# Nanobody substitutions against a VRR-NUC domain

The target is a VRR-NUC domain-containing protein from Bacilli.

Target sequence: MAGPEKKVENQIKRYLDKLGAYYLKVHGSAFQPAGTPDILACVNGRFVAIEVKRANGGVVSELQKAKLKHIKNSGGVAIVARSVEDVSKMLKYENVV

Starting nanobody, numbered sequentially: EVQLQASGGGLVQPGGSLRLSCAASGIIVSDAIMSWYRQAPGKQREVVATIVENGYIKYQDSVEGRFTISRDMAKNTVYLQMNSLKPEDTAVYFCNAYVLLDTFEDYWGQGTQVTVSS

A model of the two together, with the target as the first chain:
Amino acid sequence: MAGPEKKVENQIKRYLDKLGAYYLKVHGSAFQPAGTPDILACVNGRFVAIEVKRANGGVVSELQKAKLKHIKNSGGVAIVARSVEDVSKMLKYENVV
Amino acid sequence: EVQLQASGGGLVQPGGSLRLSCAASGIIVSDAIMSWYRQAPGKQREVVATIVENGYIKYQDSVEGRFTISRDMAKNTVYLQMNSLKPEDTAVYFCNAYVLLDTFEDYWGQGTQVTVSS
């Protein structure tokens, strides 16, 4: 059975599939920058980065915050998501959907 | 309760046109990701066209330029205008809504048959 964070991630992937987005899951490795968000997507022409957390234990590290801020400052959409609803609401706010 | 009522299928000659309609109740079509899917005999169901909440539209490559998805907000209805129909377009067509109510859920209309043959 998937853990709580993985369940949120799967719901987010399904939502991105319904949007027809291209996305990839970022698996941690030595070959990529530390703090890289969990999901990177192109949604209706916008760069969207999603850091997935469970509701009650999900701390966003300072390194994760810095990466998300860099993405936002570069014109992308940076999201910390504790539910698929967090993603859909931010995409609506940013007029991506 | 959410209901999608698809209609407009039929038999048509190659090069002909049909318009499919998907009347929705229980949701507002601009609050959902609305899609048309099709399933040909022996094939997997595939997405043909999608219109998202703010009006962005995506088409399957094989139908782009020939099919047009649209919404009529007054009638709460989604359309698929199918022009220049080919035998390869023969399939059962389904309307789908993917929408956040309590949770994100799929809602499907009944299929409507489109047959393109001489």

All structures and binding effects here are computed predictions; none has been measured.

## CDR3 and the near end of CDR2

Problem: Does p.Val52Ser + p.Tyr98Phe + p.Leu100Tyr + p.Asp106Thr hurt the starting binder's binding?

Solution: Yes, predicted binding suffers greatly, and the variant has no reliable pose. Originally, binder Asp106 forms salt bridges with target Arg14 and Lys18, which neutral threonine cannot do. That loss may matter, but four simultaneous substitutions obscure the cause.

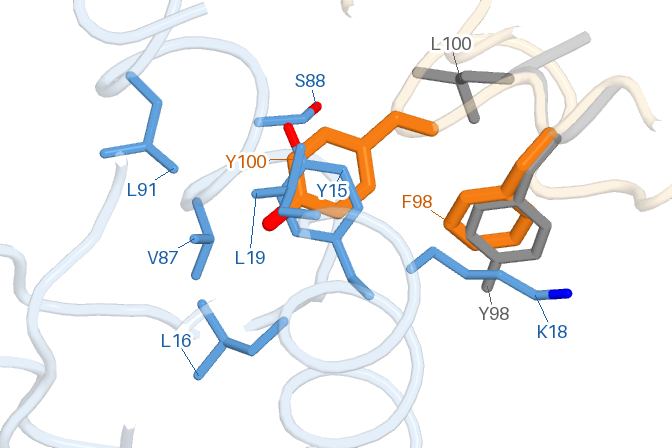
Substitutions p.Leu100Tyr and p.Tyr98Phe, overlaid on the earlier pose near target Tyr15, Lys18 and Ser88, with old side chains gray, new ones orange and target residues blue. The close-ups each come from a single predicted structure, whose polar contacts are dashed; the description keeps to bonds found in a majority of the models.

Problem: Does p.Glu53Pro + p.Leu100Ser bring stronger binding than the best design so far?

Solution: No, predicted binding weakens sharply. Binder Glu53 rests against target Lys92 and Val97, and binder Leu100 against target Glu85. With no dependable model of the new complex, contacts cannot explain the decline.

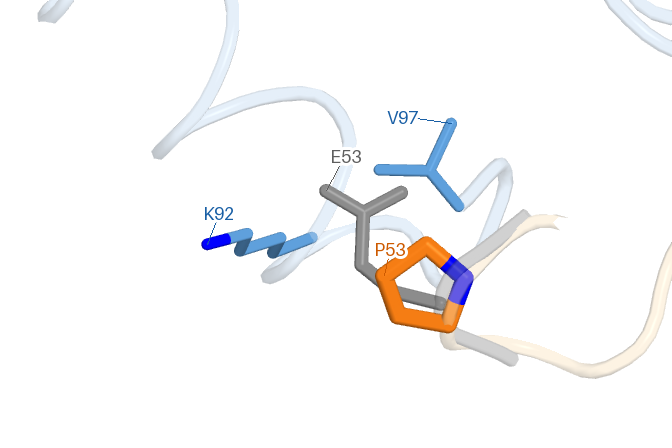
Substitution p.Glu53Pro, overlaid on the earlier pose beside target Lys92 and Val97.

Problem: Could you tell me whether p.Glu53Pro + p.Asp102Gly makes a weaker binder?

Solution: Yes, a much weaker one is predicted, with its placement unresolved. Binder Asp102 only grazes target Glu85, so little direct contact is at stake there. Proline restricts a backbone and glycine loosens it, so loop shape might be involved.

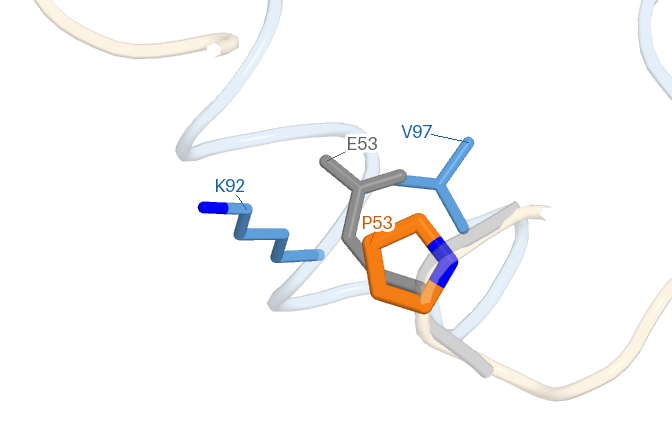
Substitution p.Glu53Pro, superimposed on the earlier pose near target Lys92 and Val97.

Problem: What binding outcome is expected from p.Tyr98Leu + p.Thr103Leu + p.Phe104Ile + p.Asp106Met?

Solution: Binding is likely to be severely impaired, and no convincing pose emerges. Binder Tyr98 and Phe104 both lie against target Tyr15. Aliphatic replacements lack their flat rings, while methionine removes the charge at binder position 106; any of these losses could contribute.

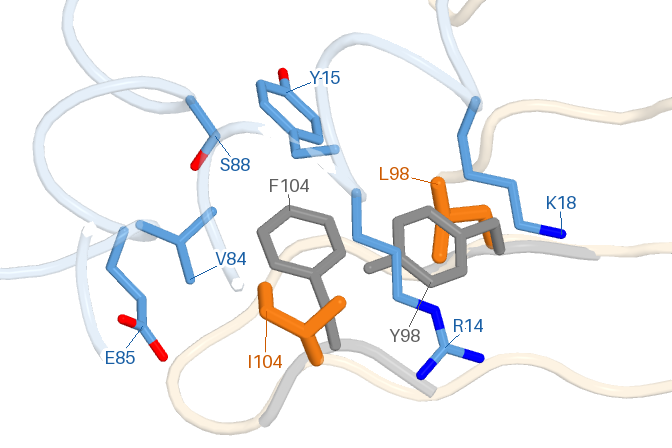
Substitutions p.Phe104Ile and p.Tyr98Leu, overlaid on the earlier pose around target Tyr15, Lys18 and Val84.

## CDR1 and its neighboring loops

Problem: Does p.Ile33Pro + p.Asn54Asp + p.Tyr56Val + p.Asn96Tyr hurt binding?

Solution: Yes, heavily, according to the prediction, which cannot place the variant. Binder Ile33 covers target Tyr15, Lys18 and Leu19, and proline has less reach. Binder Asn54 hydrogen-bonds to the backbone of target Asn95 and Val96, where aspartate's inability to donate such bonds could be costly.

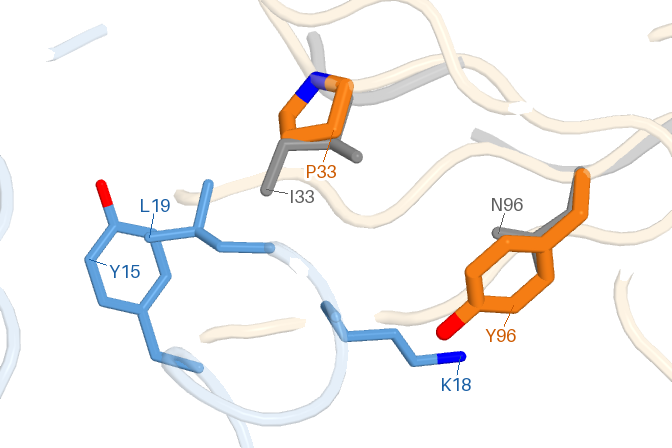
Substitutions p.Ile33Pro and p.Asn96Tyr, overlaid on the earlier pose by target Tyr15, Lys18 and Leu19.

Problem: Does p.Ile33Tyr + p.Asn54Asp + p.Asn96Ser + p.Tyr98Lys strengthen binding?

Solution: No, computed binding falls steeply, leaving no trustworthy pose. Tyrosine may crowd the space that binder Ile33 fills, and binder Lys98 would bring positive charge toward target Lys18. Neither effect is tested alone.

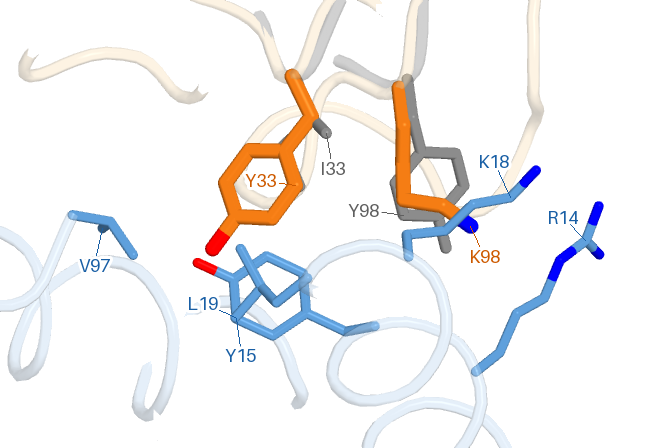
Substitutions p.Ile33Tyr and p.Tyr98Lys, overlaid on the earlier pose near target Arg14, Tyr15, Lys18 and Leu19.

Problem: Might p.Tyr56Ser + p.Leu100Ile make this a weaker binder?

Solution: Yes, far weaker in the model, with an uncertain pose. Serine removes the ring that leans on target Asn44, and isoleucine reshapes the greasy side chain beside target Glu85. These contacts do not account for so large a drop.

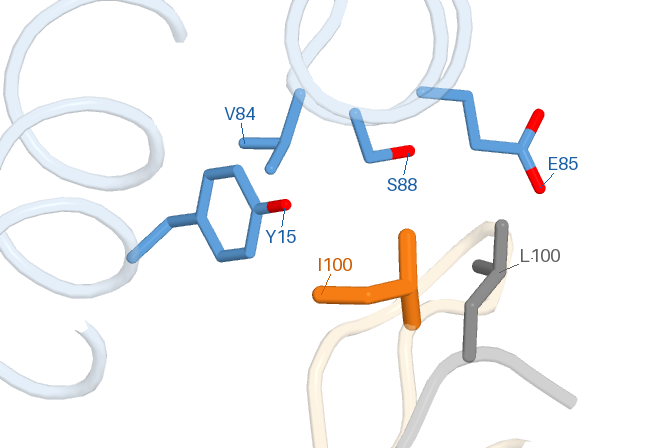
Substitution p.Leu100Ile near target Tyr15, Val84, Glu85 and Ser88.

Problem: What is the expected outcome of p.Asp102Tyr + p.Asp106His?

Solution: Binding is likely to be greatly impaired, and the complex cannot be modelled reliably. Two negative charges disappear. Since binder Asp102 hardly reaches the target, losing the salt bridges to target Arg14 and Lys18 is the more plausible cause.

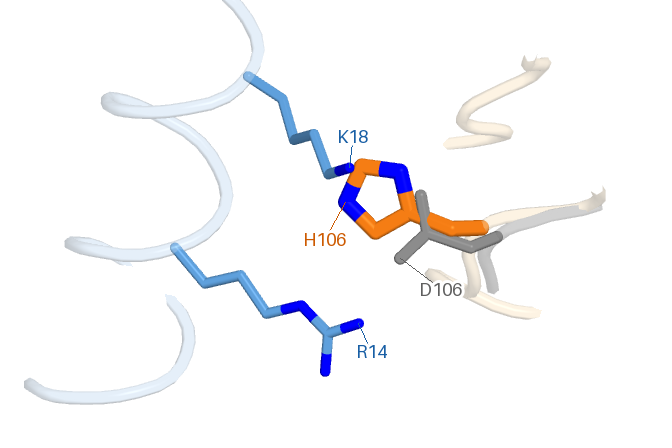
Substitution p.Asp106His, overlaid on the earlier pose facing target Arg14 and Lys18.

Problem: Does p.Glu53Met + p.Asn54Tyr + p.Phe104Gln + p.Asp106Glu hurt binding?

Solution: Yes, the predicted loss is large, and no pose is credible. Glutamate keeps the charge at binder position 106 but lengthens its reach. The variant also gives up the Asn54 amide and Phe104 ring, so glutamate cannot be judged separately.

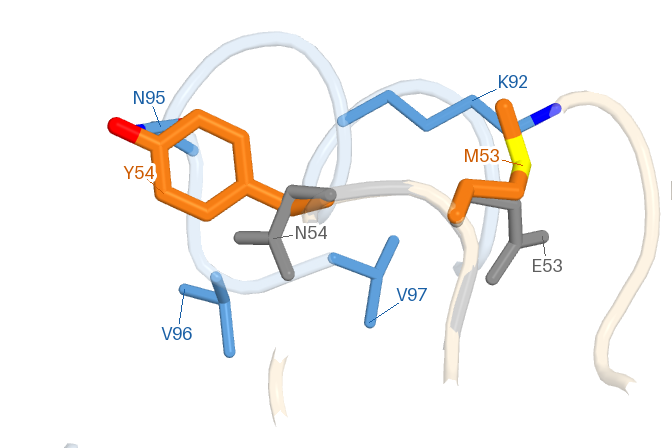
Substitutions p.Asn54Tyr and p.Glu53Met, overlaid on the earlier pose beside target Lys92, Asn95, Val96 and Val97.

## The loops facing target Lys18, Glu85 and Lys92

Problem: Does p.Glu53Pro + p.Ile57Thr + p.Asn96Asp + p.Thr103Gly bring stronger binding?

Solution: Yes, stronger binding is predicted, and this becomes the best design so far. Where binder Asn96 only brushes target Lys18, Asp96 forms a salt bridge, a plausible source of the gain. Binder Pro53 keeps contact with target Val97 but not Lys92. Binder position 57 still has no lasting contact, and position 103 still skims target Glu85. All four substitutions carry forward, with no individual credit established.

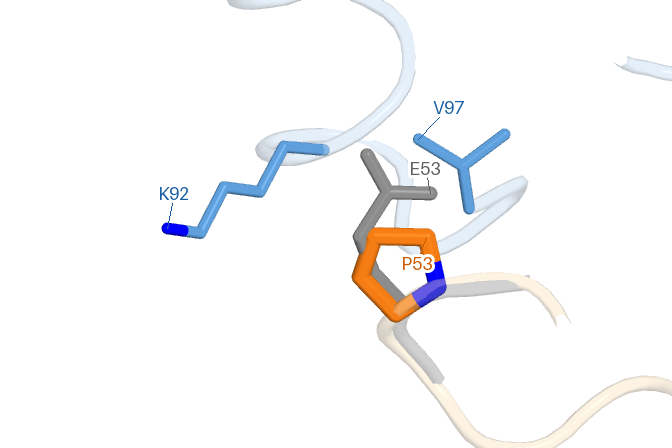
Substitution p.Glu53Pro beside target Lys92 and Val97.

Problem: Could you tell me whether adding p.Tyr56Ser + p.Leu100Ser weakens this new design?

Solution: Not weaker; it is predicted to be stronger, and both substitutions are kept. Binder Ser100 adds a hydrogen bond to target Glu85, whose carboxylate suits a hydroxyl, while Ser56 retains only slight contact with target Asn44. Elsewhere, binder Asp31 gains a backbone hydrogen bond to target Lys92, Pro53 settles against that lysine, and Phe104 reaches target Glu85. Each serine appears earlier in a much poorer variant, so context evidently matters.

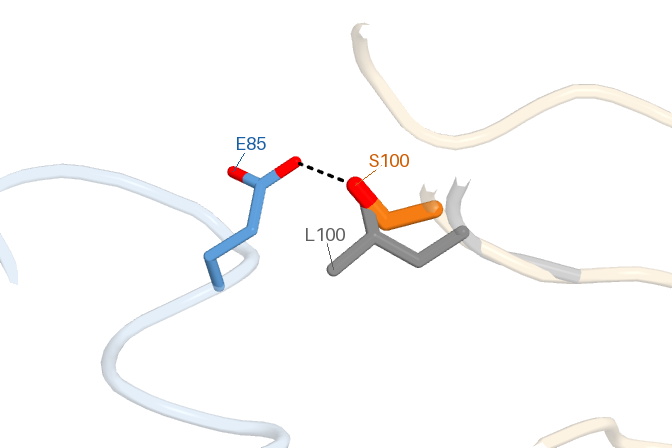
Substitution p.Leu100Ser next to target Glu85.

Problem: What is expected from p.Pro53Glu + p.Ser56Tyr, relative to the best design so far?

Solution: Binding is likely impaired, so Pro53 and Ser56 stay. Binder Glu53 touches the same target residues, Lys92 and Val97, and Tyr56 again leans on target Asn44. However, the backbone hydrogen bond between binder Asp31 and target Lys92 disappears, suggesting that the larger side chains shift how the binder sits.

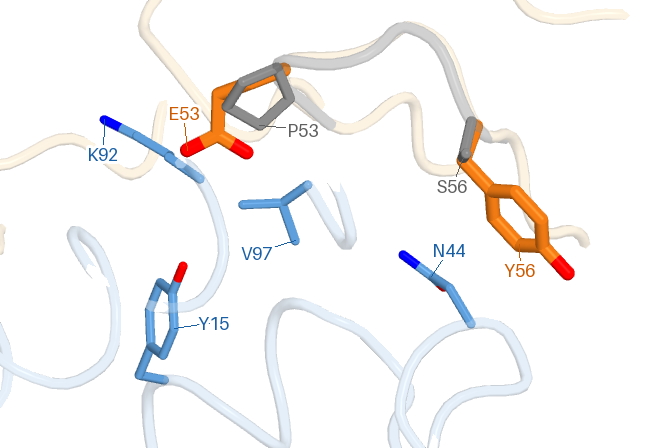
Substitutions p.Pro53Glu and p.Ser56Tyr near target Asn44, Lys92 and Val97.

Problem: Does p.Ser56Asp + p.Asp96Thr + p.Tyr98Asp + p.Phe104Tyr hurt binding?

Solution: Yes, modelled binding deteriorates greatly, with no settled pose. Binder Thr96 cannot keep the salt bridge to target Lys18. Binder Asp98 supplies charge nearby but sacrifices a ring lying against target Arg14, Tyr15 and Lys18, so charge alone may be insufficient.

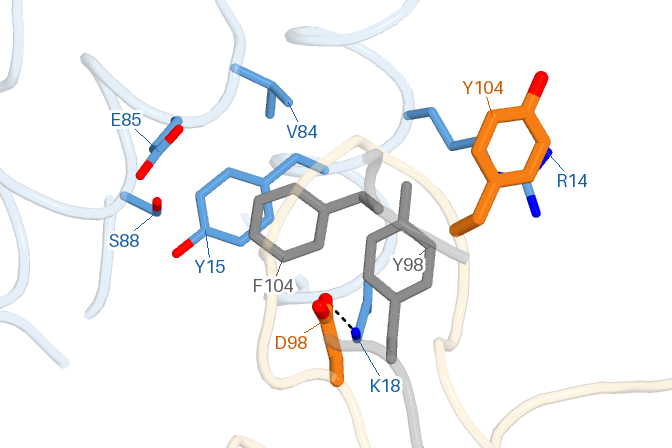
Substitutions p.Phe104Tyr and p.Tyr98Asp around target Arg14, Tyr15, Lys18 and Glu85.

## The target's tail and helical face

Problem: Does p.Asn54Ser + p.Gly103Thr bring stronger binding?

Solution: No, predicted binding weakens drastically, and the pose is doubtful. Serine may be too short to reproduce binder Asn54's hydrogen bonds to target Asn95 and Val96. Threonine could also restrict the CDR3 backbone.

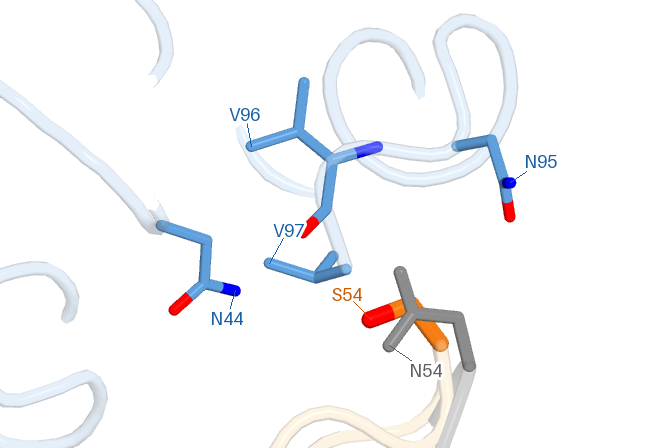
Substitution p.Asn54Ser, overlaid on the earlier pose near target Asn95, Val96 and Val97.

Problem: Might p.Asn54Tyr + p.Ser56Asp make a weaker binder?

Solution: Yes, a much weaker one is expected, without a dependable pose. A bulky ring replaces the amide that holds the target's C-terminal backbone. That seems the likelier cause, since binder Ser56 scarcely meets target Asn44, although its new charge could matter.

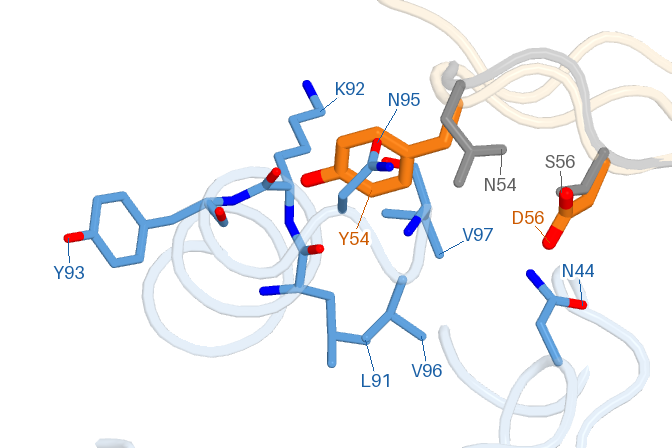
Substitutions p.Asn54Tyr and p.Ser56Asp, overlaid on the earlier pose near target Asn44, Asn95, Val96 and Val97.

Problem: What outcome is expected from p.Ser56Tyr + p.Asp96Asn + p.Ser100Leu + p.Gly103Thr?

Solution: Binding is likely to be severely impaired, with no reliable placement. These reversions remove the charge pairing with target Lys18 and the hydroxyl bonding to target Glu85. Binder Pro53 and Thr57 remain, apparently unable to sustain the gains alone.

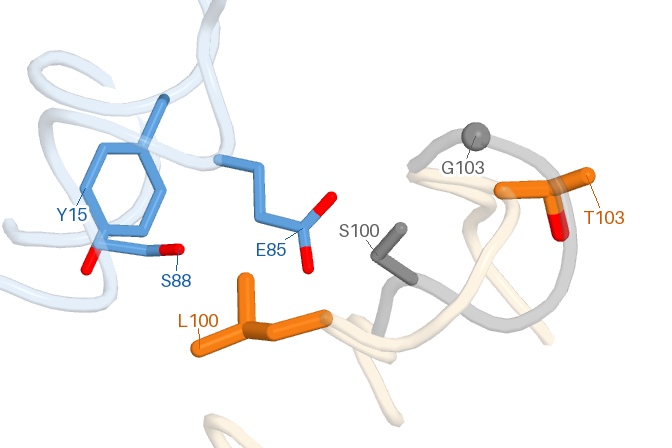
Substitutions p.Ser100Leu and p.Gly103Thr near target Tyr15, Glu85 and Ser88.

Problem: Does p.Phe104Leu + p.Asp106Ser hurt binding?

Solution: Yes, it causes a large predicted loss and leaves the pose unclear. Binder Phe104 spans target Tyr15, Val84, Glu85 and Ser88, and leucine probably covers less. Serine also forfeits the salt bridges to target Arg14 and Lys18.

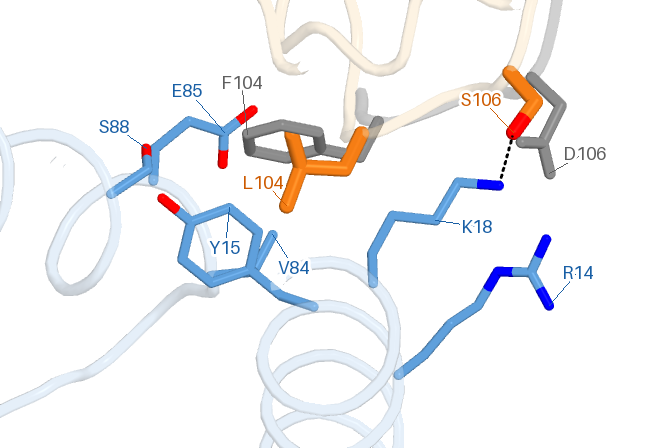
Substitutions p.Phe104Leu and p.Asp106Ser around target Arg14, Tyr15, Lys18 and Val84.

## The whole interface

The best design overall carries p.Glu53Pro + p.Tyr56Ser + p.Ile57Thr + p.Asn96Asp + p.Leu100Ser + p.Thr103Gly. It is predicted to bind far better than the start, with moderate confidence in its interface.

Final sequence: EVQLQASGGGLVQPGGSLRLSCAASGIIVSDAIMSWYRQAPGKQREVVATIVPNGSTKYQDSVEGRFTISRDMAKNTVYLQMNSLKPEDTAVYFCDAYVSLDGFEDYWGQGTQVTVSS

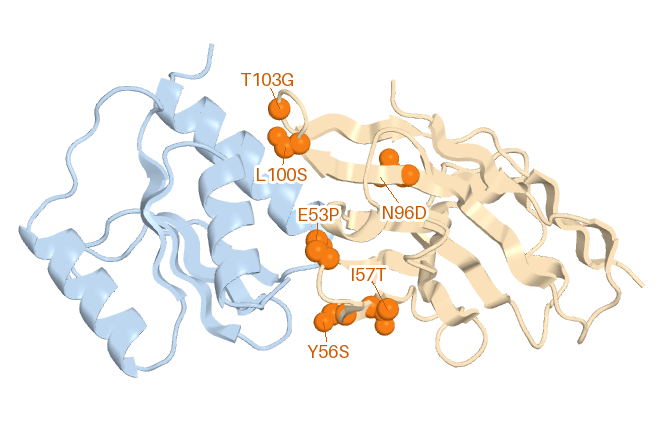
The final complex, with the target pale blue, the binder pale orange and side chains differing from the start as orange spheres.

The predictions favor acidic side chains at binder positions 96 and 106, facing target Lys18 and, for 106, Arg14. Binder Tyr37 adds a hydrogen bond to that same lysine. Around target Tyr15, they favor hydrophobic Ile33 and the rings of Tyr98 and Phe104.

At the target's tail, they favor binder Asn54's amide for backbone hydrogen bonds, with compact Val52 and Pro53 against target Val97. Alongside the other retained substitutions, they favor a hydroxyl at binder position 100 for target Glu85 and a small residue at 56.

They argue against replacing binder Ile33, Asn54, Tyr98, Phe104 or Asp106. Every variant that does so fares far worse, although each also changes something else.